# A minibinder against an enterococcal nucleoid-associated protein

The target was a nucleoid-associated protein from Enterococcus, and the sequence used may represent only one domain of it. Its binding site was largely helical, with an adjoining loop, and mixed lysines and arginines with small polar and hydrophobic residues.

Target sequence: MGGTMNLTDNYKENKISLARIYKINKSSEEVTNIENVPESLNTYAKNLIDENFSRENRREFIFTRENVEPKILIDKLRYAIIEGNLEEVFEDVCDELSEKLIESQKRYSERYAMVNLKEGNVIFYLENDSFLISKVDHMGYLNGLTYNHEVGLPDEKPSQKIAHFQFIENDISVILSDSNPEIAKFWSEEFLDLKPLNTSGKNTLKAFNAIDSFIARNVTKISKTDGLDLRNNLIGYFRTSENFSATQAKEHIFGTFNAQNKEIDIENIKEKFEKNFIKKEKLIFDTQFVIDSSVIKSRIVKTIPLRKNIDLKLSGHVNNFKSDVEAIMDSQGRFKLIVNNITSDAYENFKR

Starting binder sequence: MDLFDLLNLMIDIADPNDPDLSRLIRAYMFYEDNDDEDEEENQEYLKEAIELAAKIAEKNGFPDSVASVIESASGGGDEGRLARLFLAHLRSQ

All structures were computed, and every change in binding described here was a prediction that no measurement confirmed.

The binder had 93 residues, so every residue numbered above 200 belongs to the target. In the starting model, binder helix 1 reached from K202 and K206 to the target loop at K282, L283 and I284. The following binder loop met S298 and R299, helix 2 ran along the target helix from L205 to R217, and helix 3 reached K221. Each trial modified the working design, meaning the best design up to that point.

## Helix 2 and the target helix around S213

Trial 1 made I25Q+R26L in helix 2, where I25 had rested against N209 and R26 against S213. Predicted binding to the target fell sharply, and the starting design was retained. The variant could not be placed on the target with confidence. One mutation made a hydrophobic contact polar and the other removed a charge, but their effects could not be separated here.

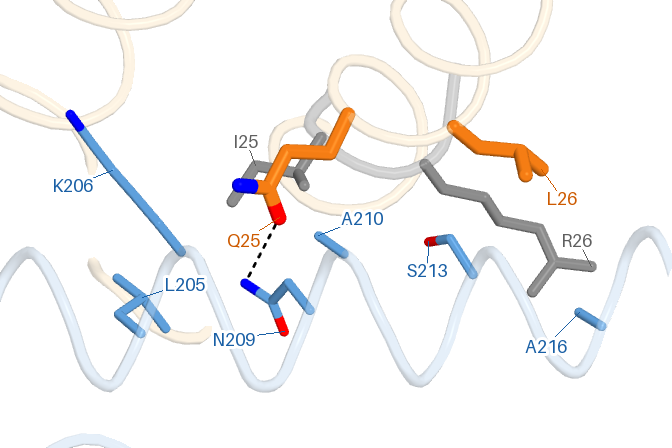
I25Q+R26L near L205, K206, N209, A210, S213 and A216, with old side chains gray, new ones orange and target residues blue, as in all the close-ups. Each close-up shows one of several predicted models, with close polar atoms joined by dashes; the text goes by what most predictions agree on, which may be fewer bonds.

Trial 2 made M29I, further along helix 2, where methionine had lain against A210, S213 and F277. The binder bearing M29I outperformed the starting design in the prediction and became the working design. Isoleucine kept those partners and added F214, while I25 now reached A210, although F4 lost I284. A compact, branched side chain probably fitted this mostly nonpolar patch more snugly than flexible methionine, with less freedom to lose on binding.

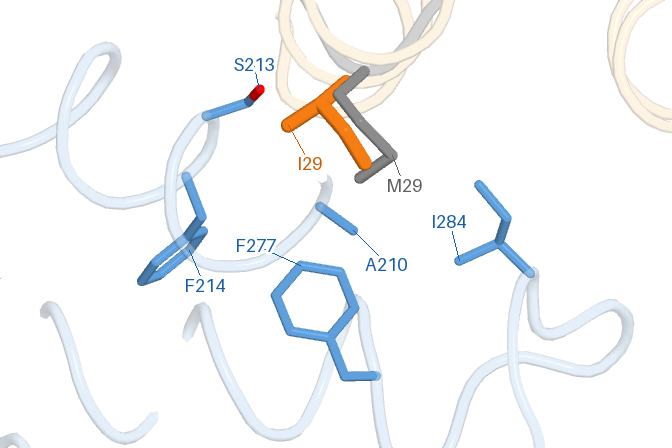
M29I among A210, S213, F214, F277 and I284.

## The surroundings of I284 and F277

Trial 3 combined L7F+I29Y. L7, in helix 1, had touched I284, and I29 had occupied the patch formed by A210, S213, F214 and F277. The pair reduced predicted affinity and was not kept. F7 found no lasting partner. Y29 retained A210 and F277 but exchanged S213 and F214 for I284, and I25 lost A210. Either aromatic ring might have disturbed the fit.

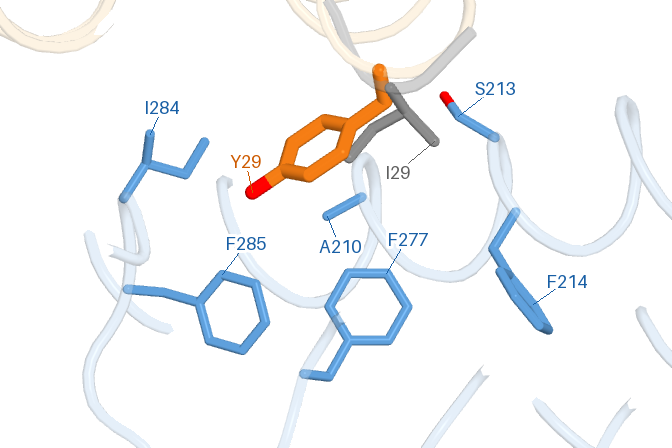
I29Y with A210, S213, F214, F277, I284 and F285.

Trial 4 made N17L+Y28I. N17, in the loop after helix 1, had hydrogen-bonded to S298 and, through a backbone contact, to R299; Y28, in helix 2, had leaned on I284. Modelled binding was much weaker, so the working design stood. No reliable bound arrangement emerged. Leucine cannot form side-chain hydrogen bonds and isoleucine has less reach than tyrosine, but neither could be blamed individually.

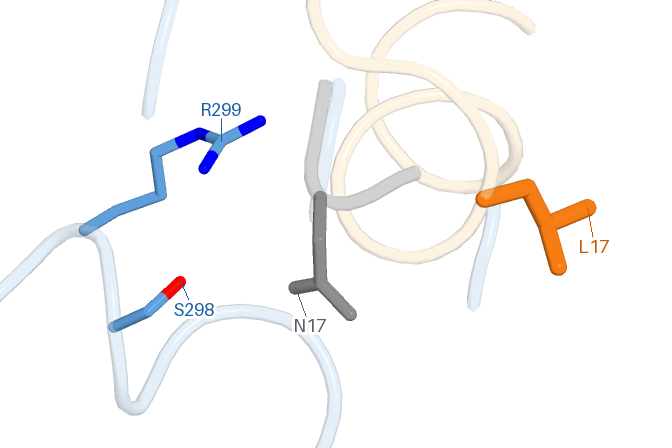
N17L beside S298 and R299, with the variant superimposed on the earlier design's pose.

Trial 5 tested I29Y alone, again replacing the isoleucine that met A210, S213, F214 and F277. This binder was predicted to fall far short of the working design and was set aside. As before, tyrosine shifted from S213 and F214 toward I284, and I25 lost A210. This time Y28 also lost I284. The ring was probably too bulky for the space that isoleucine filled. The contacts did not explain why the loss had been milder alongside L7F.

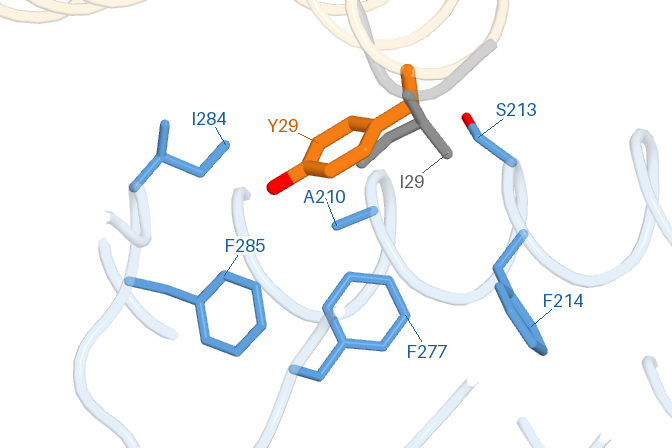
I29Y against A210, S213, F214, F277, I284 and F285.

Trial 6 made I29K at the same position facing A210, F214 and F277. The substitution greatly reduced computed affinity and was discarded. The model gave no dependable placement for the binder. Lysine resembles the original methionine in length and flexibility, so the likely difficulty was its charge, which would be costly to bury among nonpolar groups.

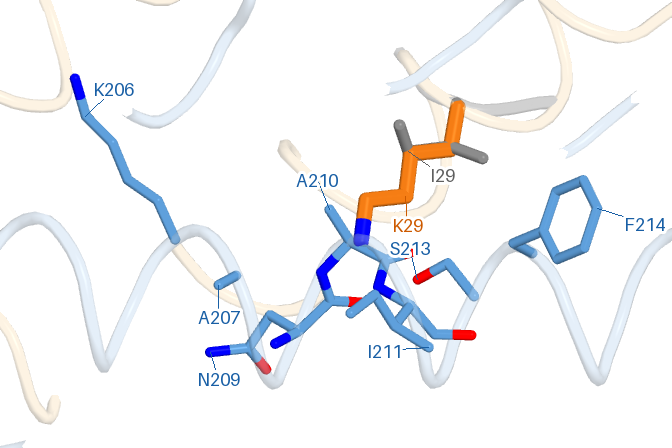
I29K near K206, A207, N209, A210, I211, S213 and F214, overlaid on the earlier design's pose.

Trial 7 joined L7H+D18A. L7 had contacted I284, and the loop residue D18 had shared a backbone hydrogen bond with R299. Binding was predicted to drop steeply, and neither mutation was carried forward. The bound position was too uncertain to yield contacts. Histidine may have been too polar for I284, or the loop may have needed aspartate to hold its shape; the trial did not distinguish these possibilities.

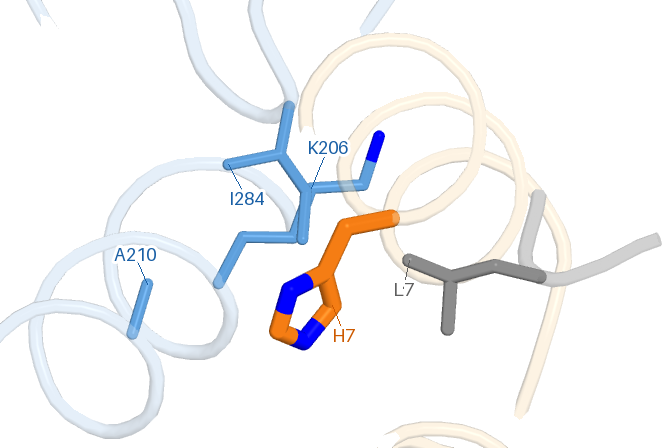
L7H near K206, A210 and I284, with the variant placed in the earlier design's pose.

## Basic residues and their neighbors

Trial 8 made D12Y in helix 1, where aspartate had formed a salt bridge with K202. The binder bearing it performed far below the working design in the prediction and was dropped. Tyrosine only grazed K202, and the hydrogen bond from S22 to N209 disappeared as well. The ring apparently offered little in exchange for a carboxylate that complemented the lysine.

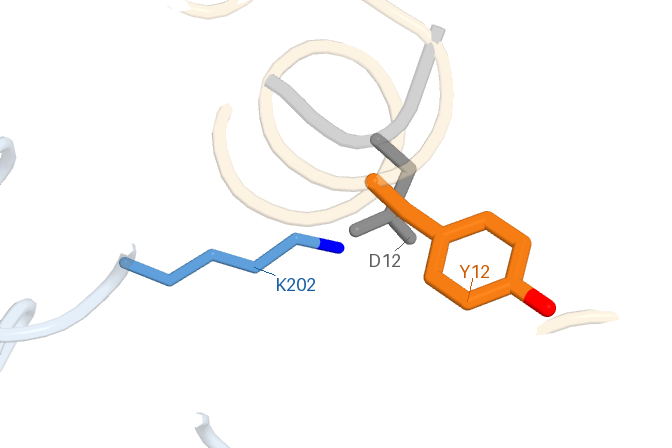
D12Y beside K202.

Trial 9 made P16D+F30Y. The loop residue P16 had shared a backbone hydrogen bond with R299, while F30, in helix 2, had covered S213, A216 and R217. Together the mutations greatly lowered expected affinity, leaving the working design in place. The complex could not be modelled with confidence. Both added polarity, and losing proline may have loosened the loop, but their separate contributions remained unknown.

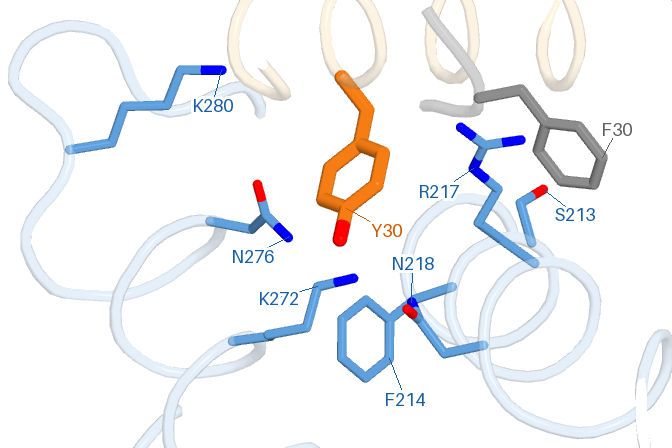
F30Y near S213, F214, R217, N218, K272, N276 and K280, superimposed on the earlier design's pose.

Trial 10 made E41Q in helix 3, where glutamate had formed salt bridges with R217 and K221. Predicted binding was about unchanged, and E41 was retained. Glutamine made no persistent contact with the target, so those salt bridges seemed dispensable. Ion pairs exposed to water often contribute little, which may have been the case here.

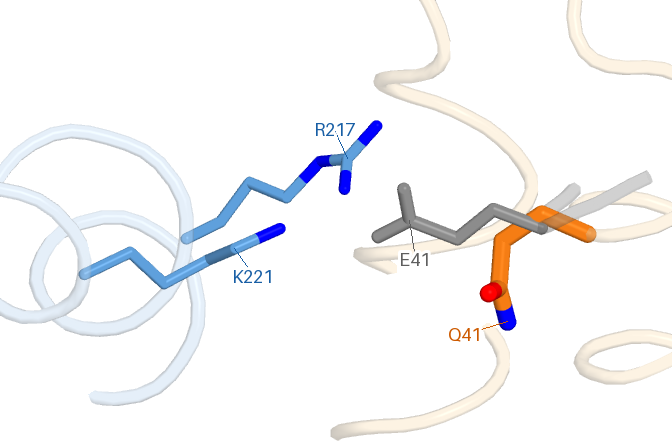
E41Q with R217 and K221.

Trial 11 combined N17S+I29K, altering the loop residue that had bonded to S298 and R299 and the helix 2 residue that had met A210, S213, F214 and F277. This binder was computed to lag far behind the working design and was not adopted. Its position on the target was unresolved. Since I29K had done the same alone, the lysine was a sufficient explanation, and little was learned about serine at position 17.

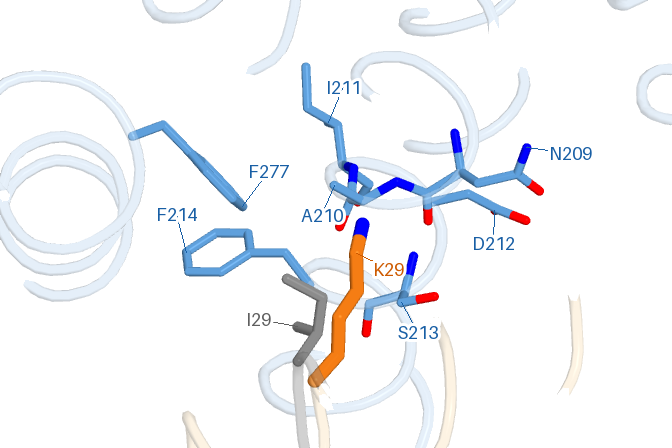
I29K near N209, A210, I211, D212, S213, F214 and F277, shown in the earlier design's pose.

## The surface around N209 and R299

Trial 12 made S22P early in helix 2, where serine had hydrogen-bonded to N209 and R299. The substitution was roughly neutral for predicted affinity, and serine stayed. Proline gave up those bonds and lay against R299 instead, while N17 lost its bond to S298. Proline is often tolerated near the start of a helix, and its small ring may have compensated through contact with the arginine.

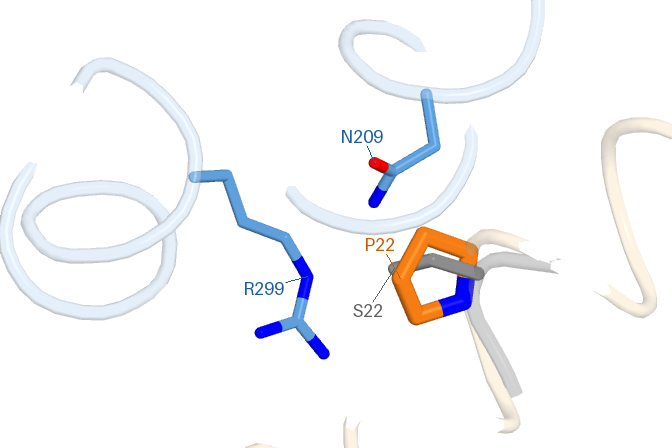
S22P with N209 and R299.

Trial 13 tested R26L alone in helix 2, replacing the arginine that had rested on S213. Modelled binding declined sharply, and the mutation was rejected. No trustworthy bound arrangement was found. R26L could therefore have accounted for trial 1, leaving the effect of I25Q open. The modest contact with S213 did not explain so large a loss; arginine's length or charge may have mattered in ways the contacts did not show.

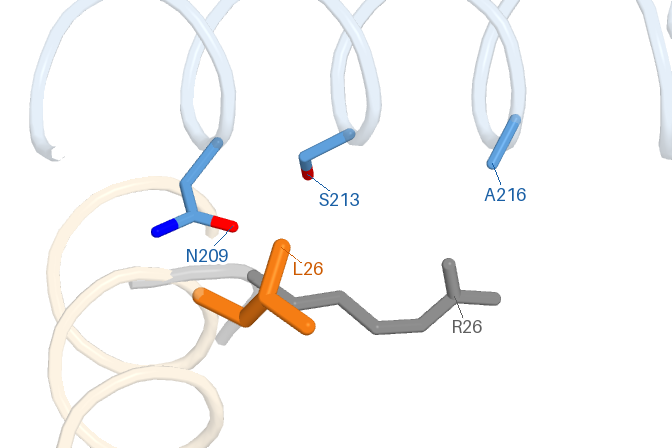
R26L near N209, S213 and A216.

Trial 14 made L7M+P16I. L7 had touched I284 from helix 1, and P16 had met R299 through a backbone hydrogen bond. The binder bearing both was predicted to surpass the working design and replaced it. M7 still touched I284. I16 preserved the backbone bond and added contact with G201 and V295, while I25 gained L205 and K206; N17 lost its bond to S298. The extra nonpolar contact at position 16 was a plausible source of the gain, although neither mutation was tested alone.

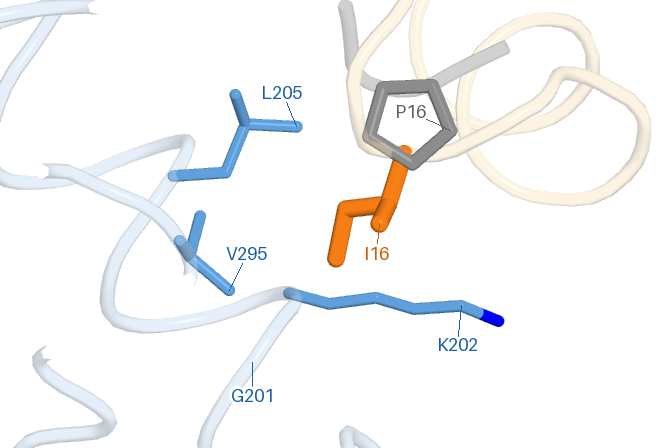
P16I among G201, K202, L205 and V295.

Trial 15 made S22D, replacing the helix 2 serine that had bonded to N209 and R299. The substitution greatly reduced predicted affinity and was not kept. The binder could no longer be positioned with confidence. Aspartate might have been expected to pair with R299, but proximity does not ensure suitable geometry. Because proline had been tolerated, lost serine bonds were a less likely cause than a carboxylate forced into a confined space near L205.

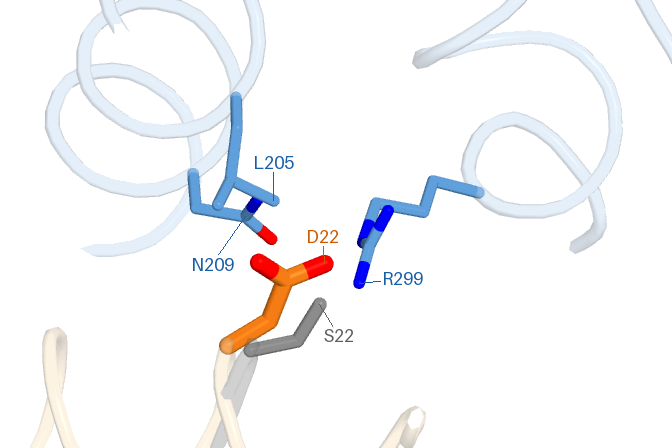
S22D near L205, N209 and R299, laid over the earlier design's pose.

## The interface as a whole

The best design came from trial 14 and carried L7M+P16I+M29I. It was predicted to bind far better than the starting design, and its interface was modelled with confidence.

Final binder sequence: MDLFDLMNLMIDIADINDPDLSRLIRAYIFYEDNDDEDEEENQEYLKEAIELAAKIAEKNGFPDSVASVIESASGGGDEGRLARLFLAHLRSQ

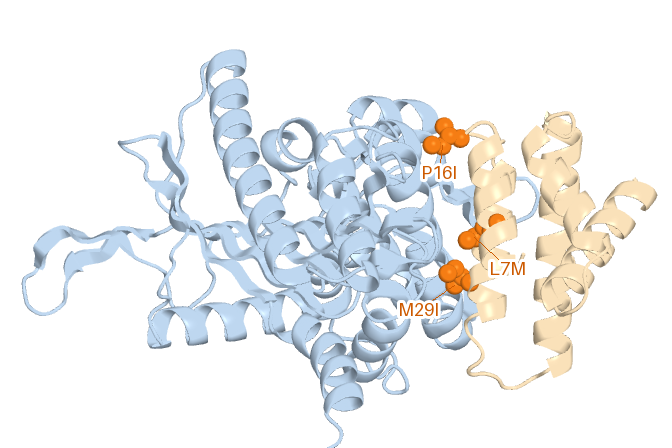
The whole final complex, with the target pale blue, the binder pale orange and the side chains that differ from the start as orange spheres.

The predictions favored a hydrophobic interface built on binder helix 2. Position 29, facing A210, S213 and F277, gave the clearest preference: compact isoleucine over methionine, with bulky tyrosine and charged lysine strongly disfavored. L21, I25 and F30 extended this surface from L205 to R217, while F4, M7 and Y28 covered I284, though their individual importance was not established. Isoleucine at position 16, reaching G201 and V295 with the backbone bond to R299 intact, was favored in combination with M7.

Among the polar positions, the predictions favored keeping aspartate at 12 opposite K202 rather than tyrosine, arginine at 26 rather than leucine, and a small, uncharged residue at 22. The acidic D2, D5, E32, D33 and D35 complemented the target's lysines but went untested. Charge matching alone was a poor guide on this basic surface: E41 could lose its charge with little predicted effect, whereas an acid at position 22, even beside R299, was a change to avoid.